A nanobody on the acidic, aromatic face of a reductase domain

The site poses a mixed chemical problem. Acidic side chains crowd a surface that also offers broad aromatic rings and a flexible, glycine-containing loop, so a binder has to answer negative charge and cover greasy surface at once. The target is the C-terminal domain of a bacterial bifunctional deaminase-reductase from Bacillales, and the binder is a nanobody of 113 residues. Every structure and every outcome below is computed, not measured: a model predicted each complex and rated its interface, and nothing here shows that any design binds in reality. Residues are numbered sequentially along each chain, not by an antibody scheme.

Target sequence: MTMAGEAAVFLAVSLDGCIATRDDGVDWLNNVRGEGDNGYGAFYSTVDTVVMGRRTYDWMMEETDGEYPYEGKPGYVISEDRRRPTEHVSFTKSPVNLIQQLKRDGRRIWIVGGSLLIHSLLEAEEVDELILTMAPVILGDGIPLFYKSRVAQSFSLKSTRRYGDFVELHYLKEA

Starting nanobody sequence: EVQLVESGGGVVQPGGSLRLSCVASRITKRFIAIAWYRQTPGNQRDWLATIWPRNIKQYADSVKGRFTVSRDNAKNTVYLQMNSLRPEDTALYYCRDTNNDYWGQGTLVTVSS

This is the structural model for those sequences.
């Protein structure tokens, strides 16, 4: 009997709810006191599928000189421009339909980002887990994790964990 | 399959410097976080530093200000620059790829007069 799949957001968030500076920078995470990998490896080991927006994909591929970094985990990129699949990555316009199909297939999905993809999936109520690593920084004017939404949603706290000056909050979607 | 090779250990006097290297076998690991640890006999591995994608760096309090982690993508290598070394820094040093559950074999650093 195959259990339904689940989609998770895993990322760092400022105290004022932002995931990046307005220019998509993450330098505010530098020199924050962490602990090991801040729980990343444990989370990553549970993931079998990766979904990301086009801007996130393009940035990732530039960082890796064109080499897909999520070995053994197929990737899906949300893009208005149709592109031929690579060995590791497929492209699609429809994030909600994709996530629903992947869940029917029993996949453990990491929604990498960016903020607009996460927003679209939250509005569709397709985000099952929020794993938010709160950094001790107020950005003031950054790219928010949570945009204004037509849908109110509640989550249950599963756990918290301290990693140096970070605090991880693990929330599960309420049925 | 990812293999990690540490190098650059040796004997150095207190106050001296060493640079350790960690070579990941796959160039695609540039997006992956690499963490440095050290271990003394009879103790757990202690975390020292992590370098994340986009050159984000985090340090344990015990080494902050003395150790610097960096990456050279052309050589597929992560470095740990260790300055102002103390006898307490004597240990076997390891690097770890956080995306794959692999450890390097370690490189020994001895700080003694």
């Amino acid at each position: 009997m195959t259990m339904a799949g689940e989609a998770a957001v895993f990322l760092a968030v400022s105290l004022d709810g932002c995931i990046a500076t307005r220019d998509d920078g993450v330098d505010w995470l530098n020199n924050v006191r962490g602990e090991g990998d801040n729980g990343y490896g444990a989370f990553y080991s549970t993931v079998d599928t990766v979904v990301m927006g086009r801007r996130t994909y393009d940035w990732m591929m530039e960082e890796t000189d064109g080499e897909y970094p999520y070995e053994g985990k197929p990737g899906y990129v949300i893009s208005e421009d149709r592109r031929r699949p690579t060995e590791h990555v497929s492209f699609t316009k429809s994030p909600v339909n994709l996530i629903q199909q992947l869940k029917r297939d029993g996949r453990r999905i990491w929604i990498v980002g960016g903020s607009l993809l996460i927003h679209s999936l939250l509005e569709a109520e397709e985000v099952d887990e929020l794993i938010l690593t709160m950094a001790p920084v107020i950005l003031g004017d950054g790219i928010p994790l949570f945009y204004k939404s037509r849908v109110a949603q509640s989550f249950s706290l599963k756990s918290t964990r301290r990693y140096g000056d970070f605090v991880e909050l693990h929330y599960l979607k309420e049925a | 399959e990812v293999q990690l090779v540490e190098s650059g250990g040796g004997v150095v006097q207190p106050g001296g410097s060493l640079r350790l290297s960690c070579v990941a076998s796959r160039i695609t690991k540039r997006f992956i976080a690499i963490a440095w640890y050290r271990q003394t006999p009879g103790n757990q591995r202690d975390w020292l530093a992590t370098i994340w994608p986009r050159n984000i760096k985090q340090y344990a309090d015990s080494v902050k200000g003395r150790f610097t982690v960096s990456r050279d993508n052309a050589k597929n290598t992560v470095y740990l620059q260790m300055n102002s070394l103390r006898p307490e820094d004597t240990a076997l040093y390891y690097c770890r790829d956080t995306n794959n559950d692999y450890w390097g074999q370690g490189t020994l650093v001895t700080v003694s007069s």

The target's acids include Asp24, Asp37, Glu63, Asp65, Glu67 and Glu71; its rings include Tyr40, Tyr44, Trp59 and Tyr70. In the starting model, the binder's CDR1 faced the stretch from Trp59 to Glu71, CDR2 lay across Asp24 to Asn38 and reached Trp59, and CDR3 met Asp37, Tyr40 and Tyr44. Each variant below was compared with the parent sequence, meaning the best design at that point.

1. The first variant combined I27T+T28M+W52N. In the parent sequence, the binder's Ile27 and Thr28 both rested on target Glu67, while Trp52 in CDR2 covered Asp37 and Tyr40. If we introduced these substitutions together, what we saw was much looser predicted binding, and the parent was kept. The model no longer placed the binder reliably, so no new contacts can be read. A likely factor is the exchange of a large aromatic ring at position 52 for a small polar side chain, though the three changes were not separated.

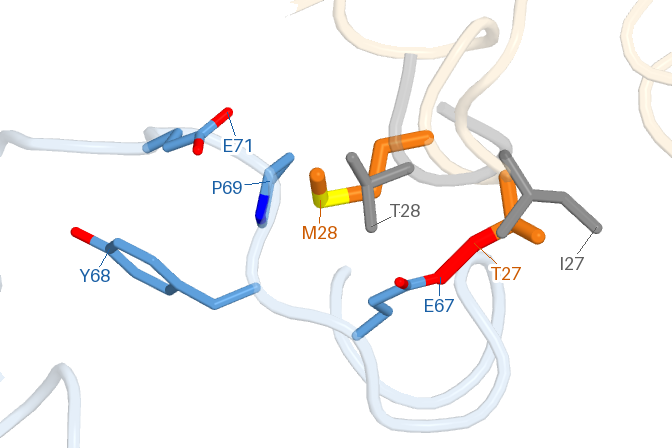
Close-up of I27T and T28M near target Glu67, Tyr68, Pro69 and Glu71, with the old side chains in gray, the new ones in orange and the target's residues in blue. The close-ups each come from a single predicted structure, whose polar contacts are dashed; the description keeps to bonds found in a majority of the models.

2. Next came R30H+R54Y+I56Q. Arg30 had formed a salt bridge with target Asp65. Arg54 had hydrogen-bonded through its side chain to the backbone of Asp24 and lain against Val26 and Trp59, and Ile56 had filled in against Val26, Leu29 and Asn30. Benchmarked against the parent sequence, the variant ranked far lower for predicted binding and was dropped. His30 now met Pro69, Tyr54 kept only Trp59, and Gln56 lost Asn30. The binder's unchanged Arg26 also lost its salt bridge with Glu71. Weaker charge pairing with an acidic surface probably contributed.

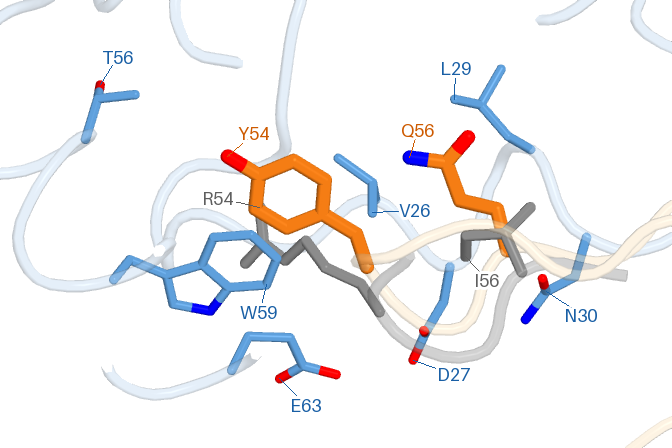
Close-up of R54Y and I56Q beside target Val26, Leu29, Asn30 and Trp59.

3. This variant carried R26I+R30M+F31H+Y59L. Arg26 and Arg30 had made salt bridges with target Glu71 and Asp65, Phe31 had spread over Trp59, Met60, Thr64, Pro69 and Tyr70, and Tyr59 had only brushed Asn31 and Arg33. Scored as a set, the verdict was detrimental: predicted binding was plainly worse, and the parent stayed. Ile26, Met30 and Leu59 found no lasting partner, while His31 hydrogen-bonded to the backbone of Glu63 and touched Thr64. Replacing two positive charges with uncharged side chains beside acids is a plausible reason.

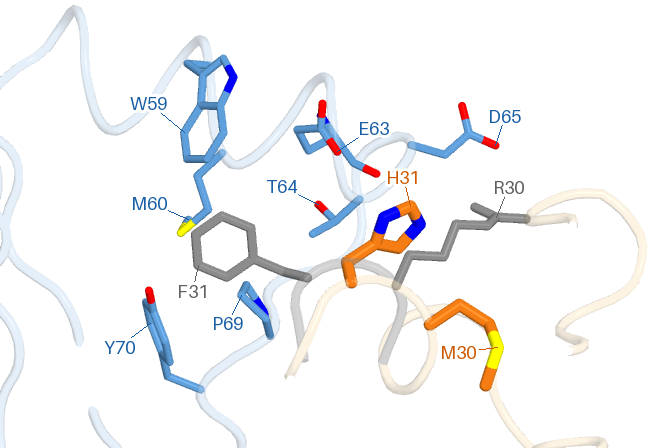
Close-up of F31H and R30M among target Trp59, Met60, Glu63, Thr64 and Asp65.

4. Three neighbouring CDR1 substitutions followed, K29Y+I32V+A33V. None of the old side chains had held a steady contact with the target. If we introduced them, what we saw was tighter predicted binding, a plain gain, and all three were carried into the new parent sequence. Tyr29 grazed Glu71, Val32 met Pro69 and Val33 met Tyr40. The unchanged Arg30 now hydrogen-bonded to the backbone of Thr64 and also reached Glu67, while Phe31 let go of Trp59, Met60 and Thr64. The extra nonpolar contact from the two valines may have helped, but no single change can be credited.

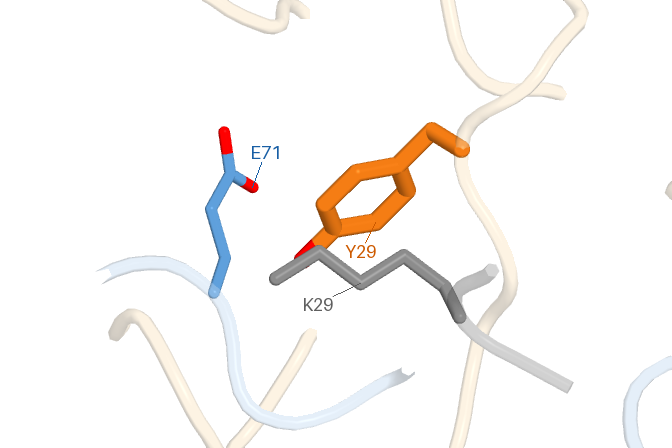
Close-up of K29Y near target Glu71, with the old binder laid onto the new pose.

5. On that parent, the next variant joined T28S+Q58E+T98N+N100V. Thr28 and Asn100 had only skimmed Glu67 and Glu71. Gln58 had hydrogen-bonded to target Asn38 and touched Phe166, and Thr98 had sat against Asp37. Benchmarked against the parent sequence, it ranked far lower for predicted binding and was not kept. Ser28 and Glu58 repeated the old contacts, Asn98 added a hydrogen bond to Asp37, and Val100 touched nothing steadily. Elsewhere, the binder's Arg96 lost its salt bridge with Asp37, and that lost charge pair may have outweighed the new hydrogen bond.

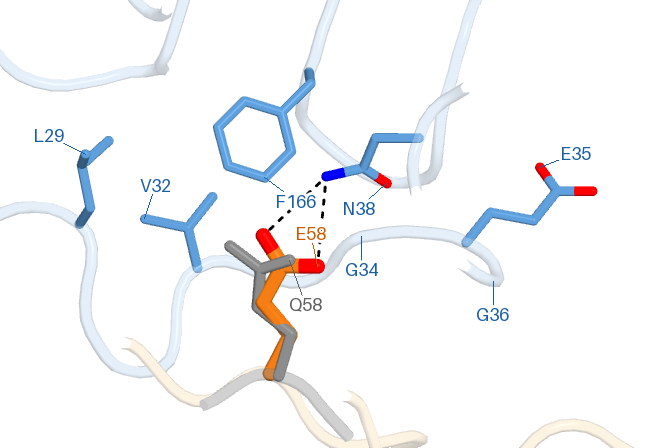
Close-up of Q58E near target Leu29, Asn38 and Phe166.

6. This variant brought together F31L+K57I+T98V+N99E. Phe31 no longer had a steady contact. Lys57 had bonded through its backbone to target Asn30 and Asn31, Thr98 had rested on Asp37, and Asn99 had hydrogen-bonded to Tyr40 while lying against Tyr40 and Tyr44. Scored together, the verdict was beneficial: predicted binding plainly improved, and all four substitutions joined the parent sequence. Yet the contacts hardly moved. Ile57 kept the Asn30 bond but not the Asn31 one, Val98 stayed on Asp37, and Glu99 held both tyrosines. The contacts listed do not explain the gain.

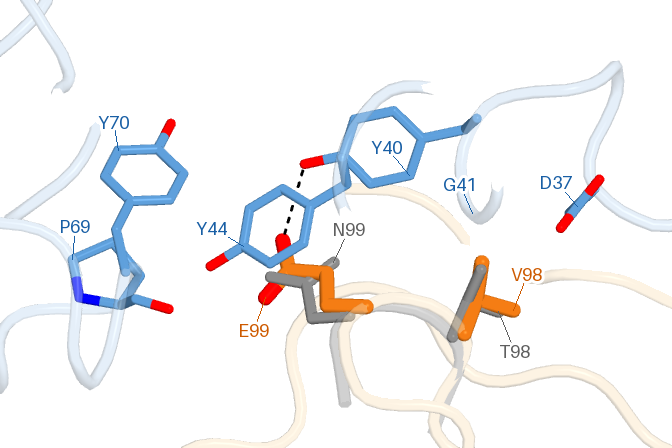
Close-up of N99E and T98V facing target Asp37, Tyr40 and Tyr44.

7. Attention returned to CDR1 and CDR2 with V32T+R54L+N55R+I56T. Val32 touched Pro69, and Asn55 only skimmed Asn30 and Glu63. Arg54 bonded to the backbone of Asp24 through its side chain and to Glu63 through its own backbone, besides covering Val26 and Trp59. Ile56 sat on Val26, Leu29 and Asn30. If we introduced this set, what we saw was looser predicted binding, a plain loss, and the parent stood. Leu54 lost Asp24 and Trp59, and Thr56 lost Val26. Leucine cannot replace arginine's polar bond, which may be part of the reason.

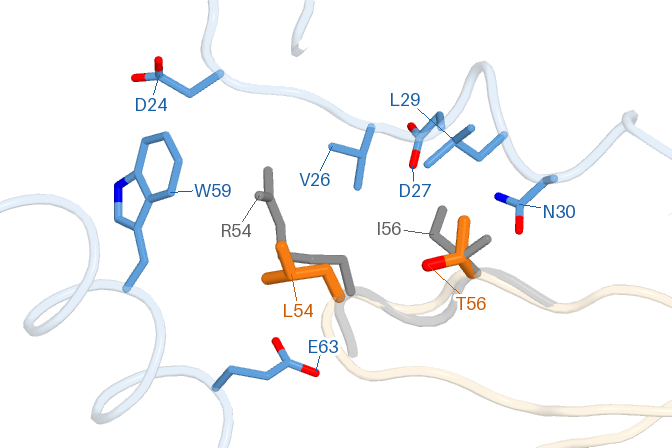
Close-up of R54L and I56T near target Asp24, Val26, Leu29 and Trp59.

8. The next variant was R26P+Y29D+E99G. Arg26 had a salt bridge with target Glu71, Tyr29 lay against the same residue, and Glu99 bonded to Tyr40 and covered Tyr44. Benchmarked against the parent sequence, it ranked far lower for predicted binding and was set aside. Pro26 made no lasting contact, Asp29 brought a second negative charge close to Glu71, and Gly99 merely brushed the tyrosines. Arg96 also lost Asp37. Charge repulsion at Glu71, where a positive partner had been removed, is a reasonable inference.

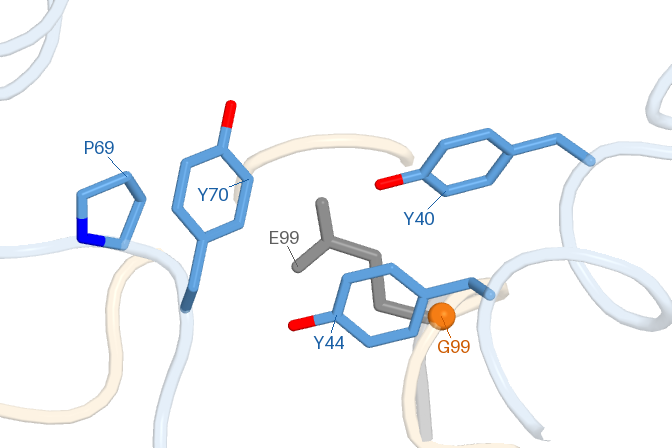
Close-up of E99G beside target Tyr40 and Tyr44.

9. Here the substitutions were Y29H+E99L+N100S. Tyr29 lay on Glu71, Glu99 held Tyr40 and Tyr44, and Asn100 just reached Tyr44. Scored as a group, the verdict was inconsequential: predicted binding was about the same, and the parent was retained. His29 hydrogen-bonded to Glu71, Leu99 kept both tyrosines but lost the hydrogen bond, and Ser100 had no steady partner. Leucine's nonpolar contact with the rings may have offset the missing polar bond.

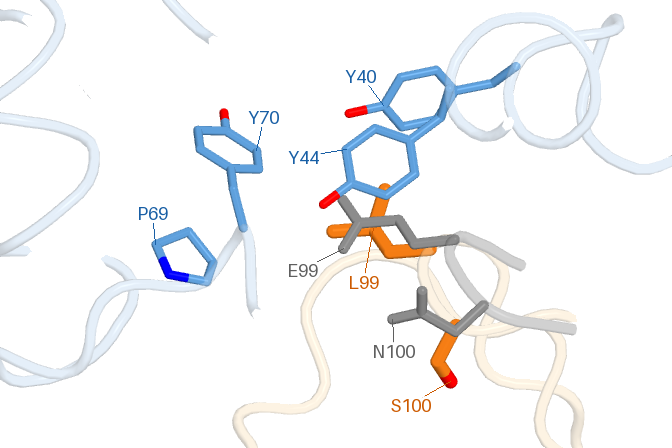
Close-up of E99L and N100S near target Tyr40 and Tyr44.

10. This variant combined R30K+I56G+V98S+E99D. Arg30 bonded to the backbone of Thr64 and touched Glu67, Ile56 covered Val26, Leu29 and Asn30, Val98 met Asp37, and Glu99 held Tyr40 and Tyr44. If we introduced all four, what we saw was much looser predicted binding, so the parent remained. The whole pose shifted. Lys30 moved to Glu63, Gly56 only skimmed Asn30, Ser98 gained a hydrogen bond to Asp37, and Asp99 kept the tyrosine contacts. Stripping the nonpolar side chain from position 56 may have loosened the fit.

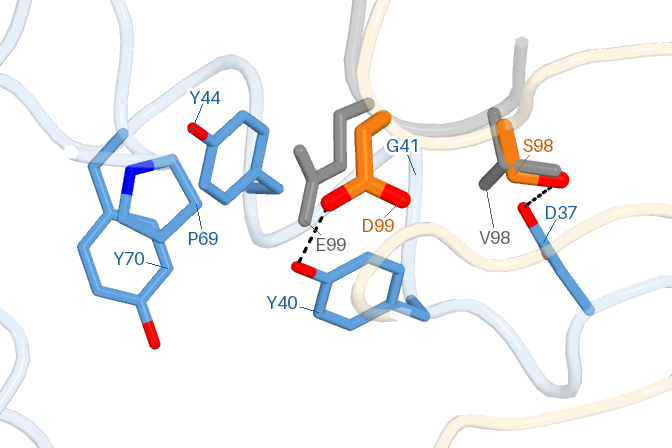
Close-up of E99D and V98S facing target Asp37, Tyr40 and Tyr44.

11. The next set was W52Q+P53R+I57N+V98L. Trp52 covered Asp37, Asn38 and Tyr40, Pro53 sat on Trp59 and Met60, Ile57 used its backbone to bond Asn30, and Val98 met Asp37. Benchmarked against the parent sequence, the variant ranked far lower for predicted binding and was discarded. The model could not settle on a trustworthy placement, so the new contacts are unknown. Loss of the aromatic surface at position 52 is one likely contributor.

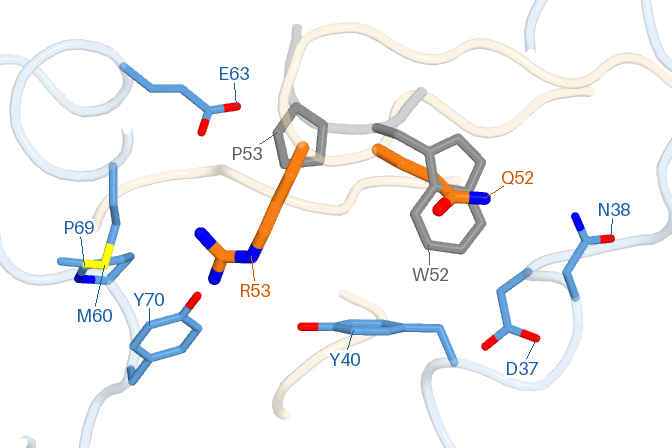
Close-up of P53R and W52Q near target Asp37, Tyr40 and Met60.

12. R30Y+V32I+R54T+V98E came next. Arg30 and Arg54 supplied side-chain bonds to the backbones of Thr64 and Asp24, Val32 touched Pro69, and Val98 rested on Asp37. Scored together, the verdict was strongly detrimental for predicted binding, and the parent was unchanged. Again no dependable pose emerged. The set removed two positive charges and put a negative one where Val98 had faced Asp37, so poorer charge matching is a fair inference.

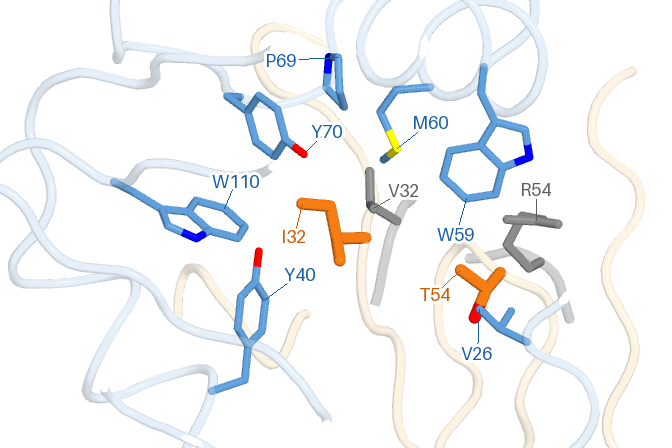
Close-up of R54T and V32I near target Val26, Trp59 and Pro69, with the variant laid onto the earlier design's pose.

13. This variant held T28G+W52F+E99I. Thr28 grazed Glu67, Trp52 covered Asp37, Asn38 and Tyr40, and Glu99 bonded to Tyr40 and lay on Tyr44. If we introduced these changes, what we saw was looser predicted binding, a plain loss, and the parent was kept. Phe52 preserved all three contacts and Gly28 still skimmed Glu67. Ile99 kept the tyrosines without the hydrogen bond. Because E99L had lost that same bond at little predicted cost, these contacts do not clearly explain the drop.

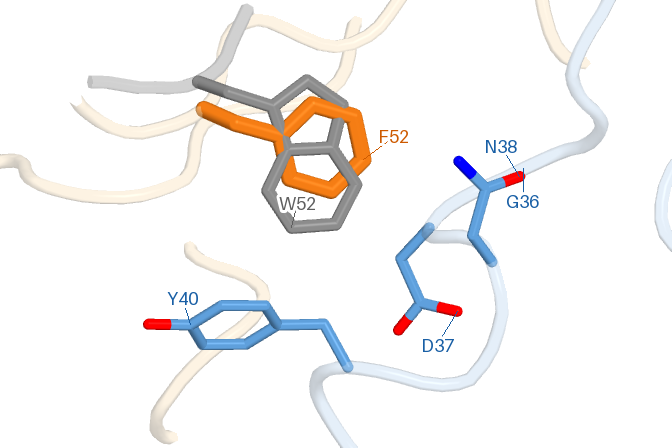
Close-up of W52F over target Asp37, Asn38 and Tyr40.

14. The next combination was T28G+R30K+I57R+E99N. Thr28 brushed Glu67, Arg30 held Thr64 and Glu67, Ile57 bonded to Asn30 through its backbone, and Glu99 held Tyr40 and Tyr44. Benchmarked against the parent sequence, it ranked about equally for predicted binding, and the parent was retained. Lys30 formed a salt bridge with Asp65, Arg57 kept the backbone bond, and Asn99 kept its hydrogen bond and both tyrosines. Preserving the positive charge at position 30 probably helped it hold level.

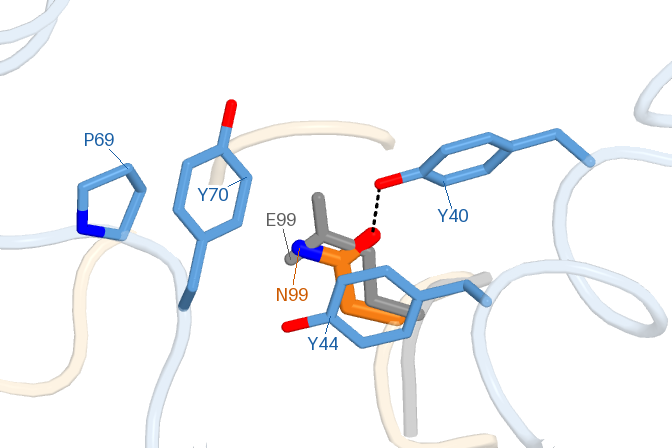
Close-up of E99N beside target Tyr40 and Tyr44.

15. Here P53V+R54I+I56Q+E99I were combined. Pro53 sat on Trp59 and Met60, Arg54 bonded to the backbone of Asp24 and to Glu63, Ile56 covered Val26, Leu29 and Asn30, and Glu99 held the two tyrosines. Scored as a set, the verdict was strongly detrimental for predicted binding, and the parent stayed. Val53 only skimmed Glu63, Ile54 kept Val26 and Trp59 but no polar bond, Gln56 kept only Leu29, and Ile99 lost its hydrogen bond. The combined loss of polar and nonpolar contacts across CDR2 is the likeliest reason.

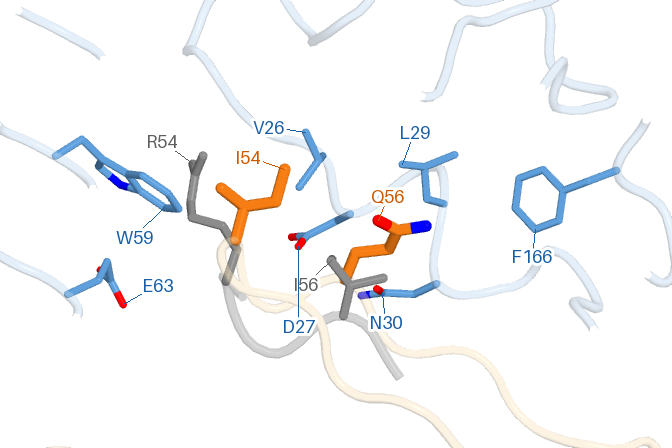
Close-up of R54I and I56Q near target Val26, Leu29, Asn30 and Trp59.

16. This variant carried I34V+W52F+I57K+N100H. Ile34 had no steady contact, Trp52 covered Asp37, Asn38 and Tyr40, Ile57 bonded to Asn30 through its backbone, and Asn100 just reached Tyr44. If we introduced them, what we saw was steady predicted binding, with the parent retained. Phe52 kept only Asp37 and Lys57 kept its backbone bond. His100 touched Tyr44 and Glu71 and hydrogen-bonded to the backbone of Glu71. The new histidine contacts may have balanced the smaller ring at position 52.

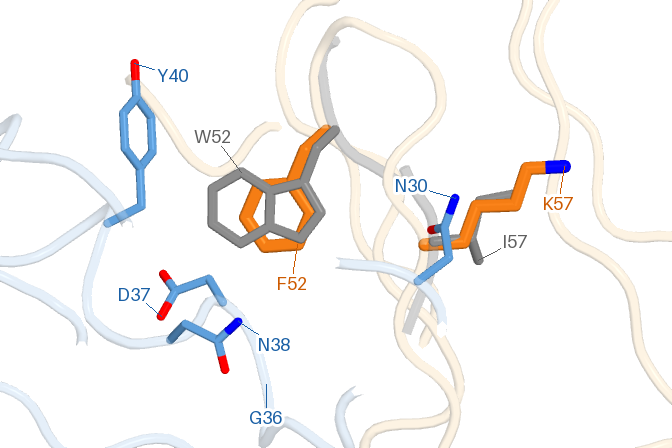
Close-up of W52F and I57K near target Asn30, Asp37, Asn38 and Tyr40.

17. R30T+V32L+W52D+R54P were then tried together. Arg30 held Thr64 and Glu67, Val32 touched Pro69, Trp52 covered Asp37, Asn38 and Tyr40, and Arg54 bonded to Asp24 and Glu63. Benchmarked against the parent sequence, the variant ranked far lower for predicted binding and was rejected. The binder's placement was again unreliable. Losing two arginines while putting an aspartate where Trp52 had met Asp37 would be expected to worsen the charge match.

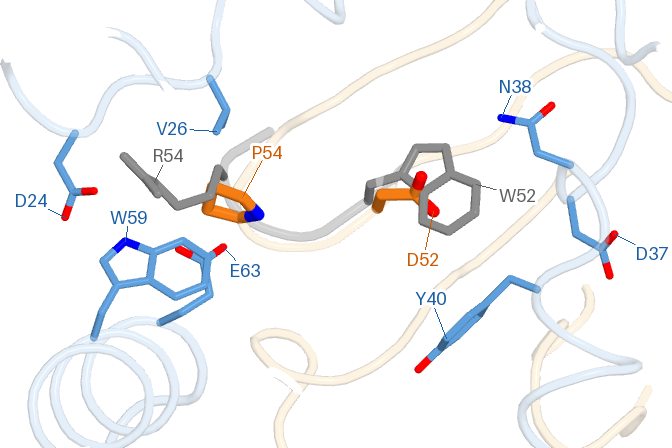
Close-up of R54P and W52D near target Asp24, Asp37, Tyr40 and Trp59, with the variant laid onto the earlier design's pose.

18. The last variant joined T28P+R30Y+R54G+I56T. Thr28 grazed Glu67, Arg30 held Thr64 and Glu67, Arg54 bonded to Asp24 and Glu63 and covered Val26 and Trp59, and Ile56 sat on Val26, Leu29 and Asn30. Scored together, the verdict was strongly detrimental for predicted binding, and the parent stood. Tyr30 still bonded to the backbone of Thr64, but Gly54 only skimmed Glu63 and Thr56 lost Val26. Arg26 and Tyr29 both lost Glu71. Removing the whole side chain at position 54 probably cost contact.

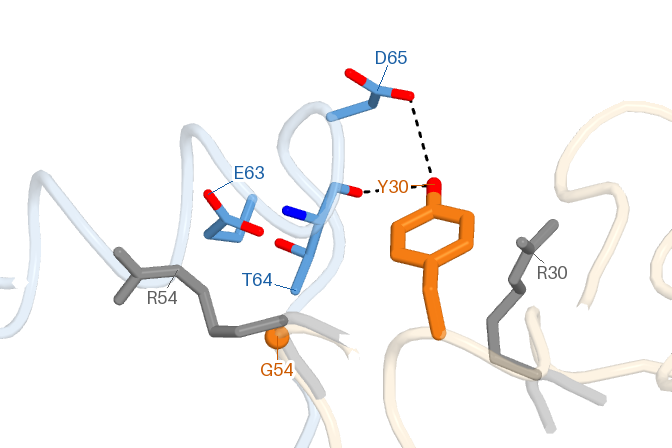
Close-up of R30Y and R54G near target Glu63, Thr64 and Asp65, with the old binder laid onto the new pose.

The overall best was therefore the parent formed by K29Y+I32V+A33V and then F31L+K57I+T98V+N99E. Its predicted binding ranked far above that of the starting nanobody, and its modelled interface was confident.

Final nanobody sequence: EVQLVESGGGVVQPGGSLRLSCVASRITYRLVVIAWYRQTPGNQRDWLATIWPRNIIQYADSVKGRFTVSRDNAKNTVYLQMNSLRPEDTALYYCRDVENDYWGQGTLVTVSS

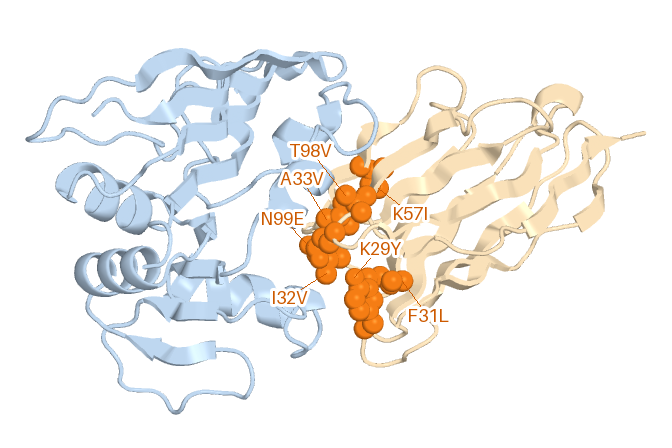
The whole final complex, with the target in pale blue, the binder in pale orange and the side chains that differ from the start as orange spheres.

What this target wants, as far as the predictions favor anything, is a binder that pairs positive charge with its acids and lays nonpolar surface on its rings. Most substitutions were tested in groups, so these lessons remain tentative.

In CDR2, the predictions favor a large aromatic at position 52, over target Asp37 and Tyr40. Trp is the safest choice; Phe held level in one set and fell in another, while every set with Asn, Gln or Asp there fell far. Arg54 is best kept, since all six replacements sat in losing sets, and so is Ile56, where Gln, Thr and Gly fared no better. Pro53, on Trp59 and Met60, also looks worth keeping. Position 57 is more forgiving: Arg and Lys each appeared in sets that held level, with the backbone bond to Asn30 intact.

In CDR1, Arg26 suits Glu71, and position 30 favors a positive side chain, although Lys held level in only one of its two sets. Tyr29 and His29 both appear acceptable near Glu71, whereas Asp29 came with a large loss. Val32 is the prudent choice beside Pro69.

In CDR3, Val98 is favored against Asp37, but not simply for being nonpolar, since a set with Leu also failed. Position 99 tolerated Leu and Asn in level sets beside Tyr40 and Tyr44, while Gly and Asp appeared in sets that fell far. Above all, the predictions advise against adding acids near Asp37 or Glu71, and against trimming the side chains at positions 54 and 56.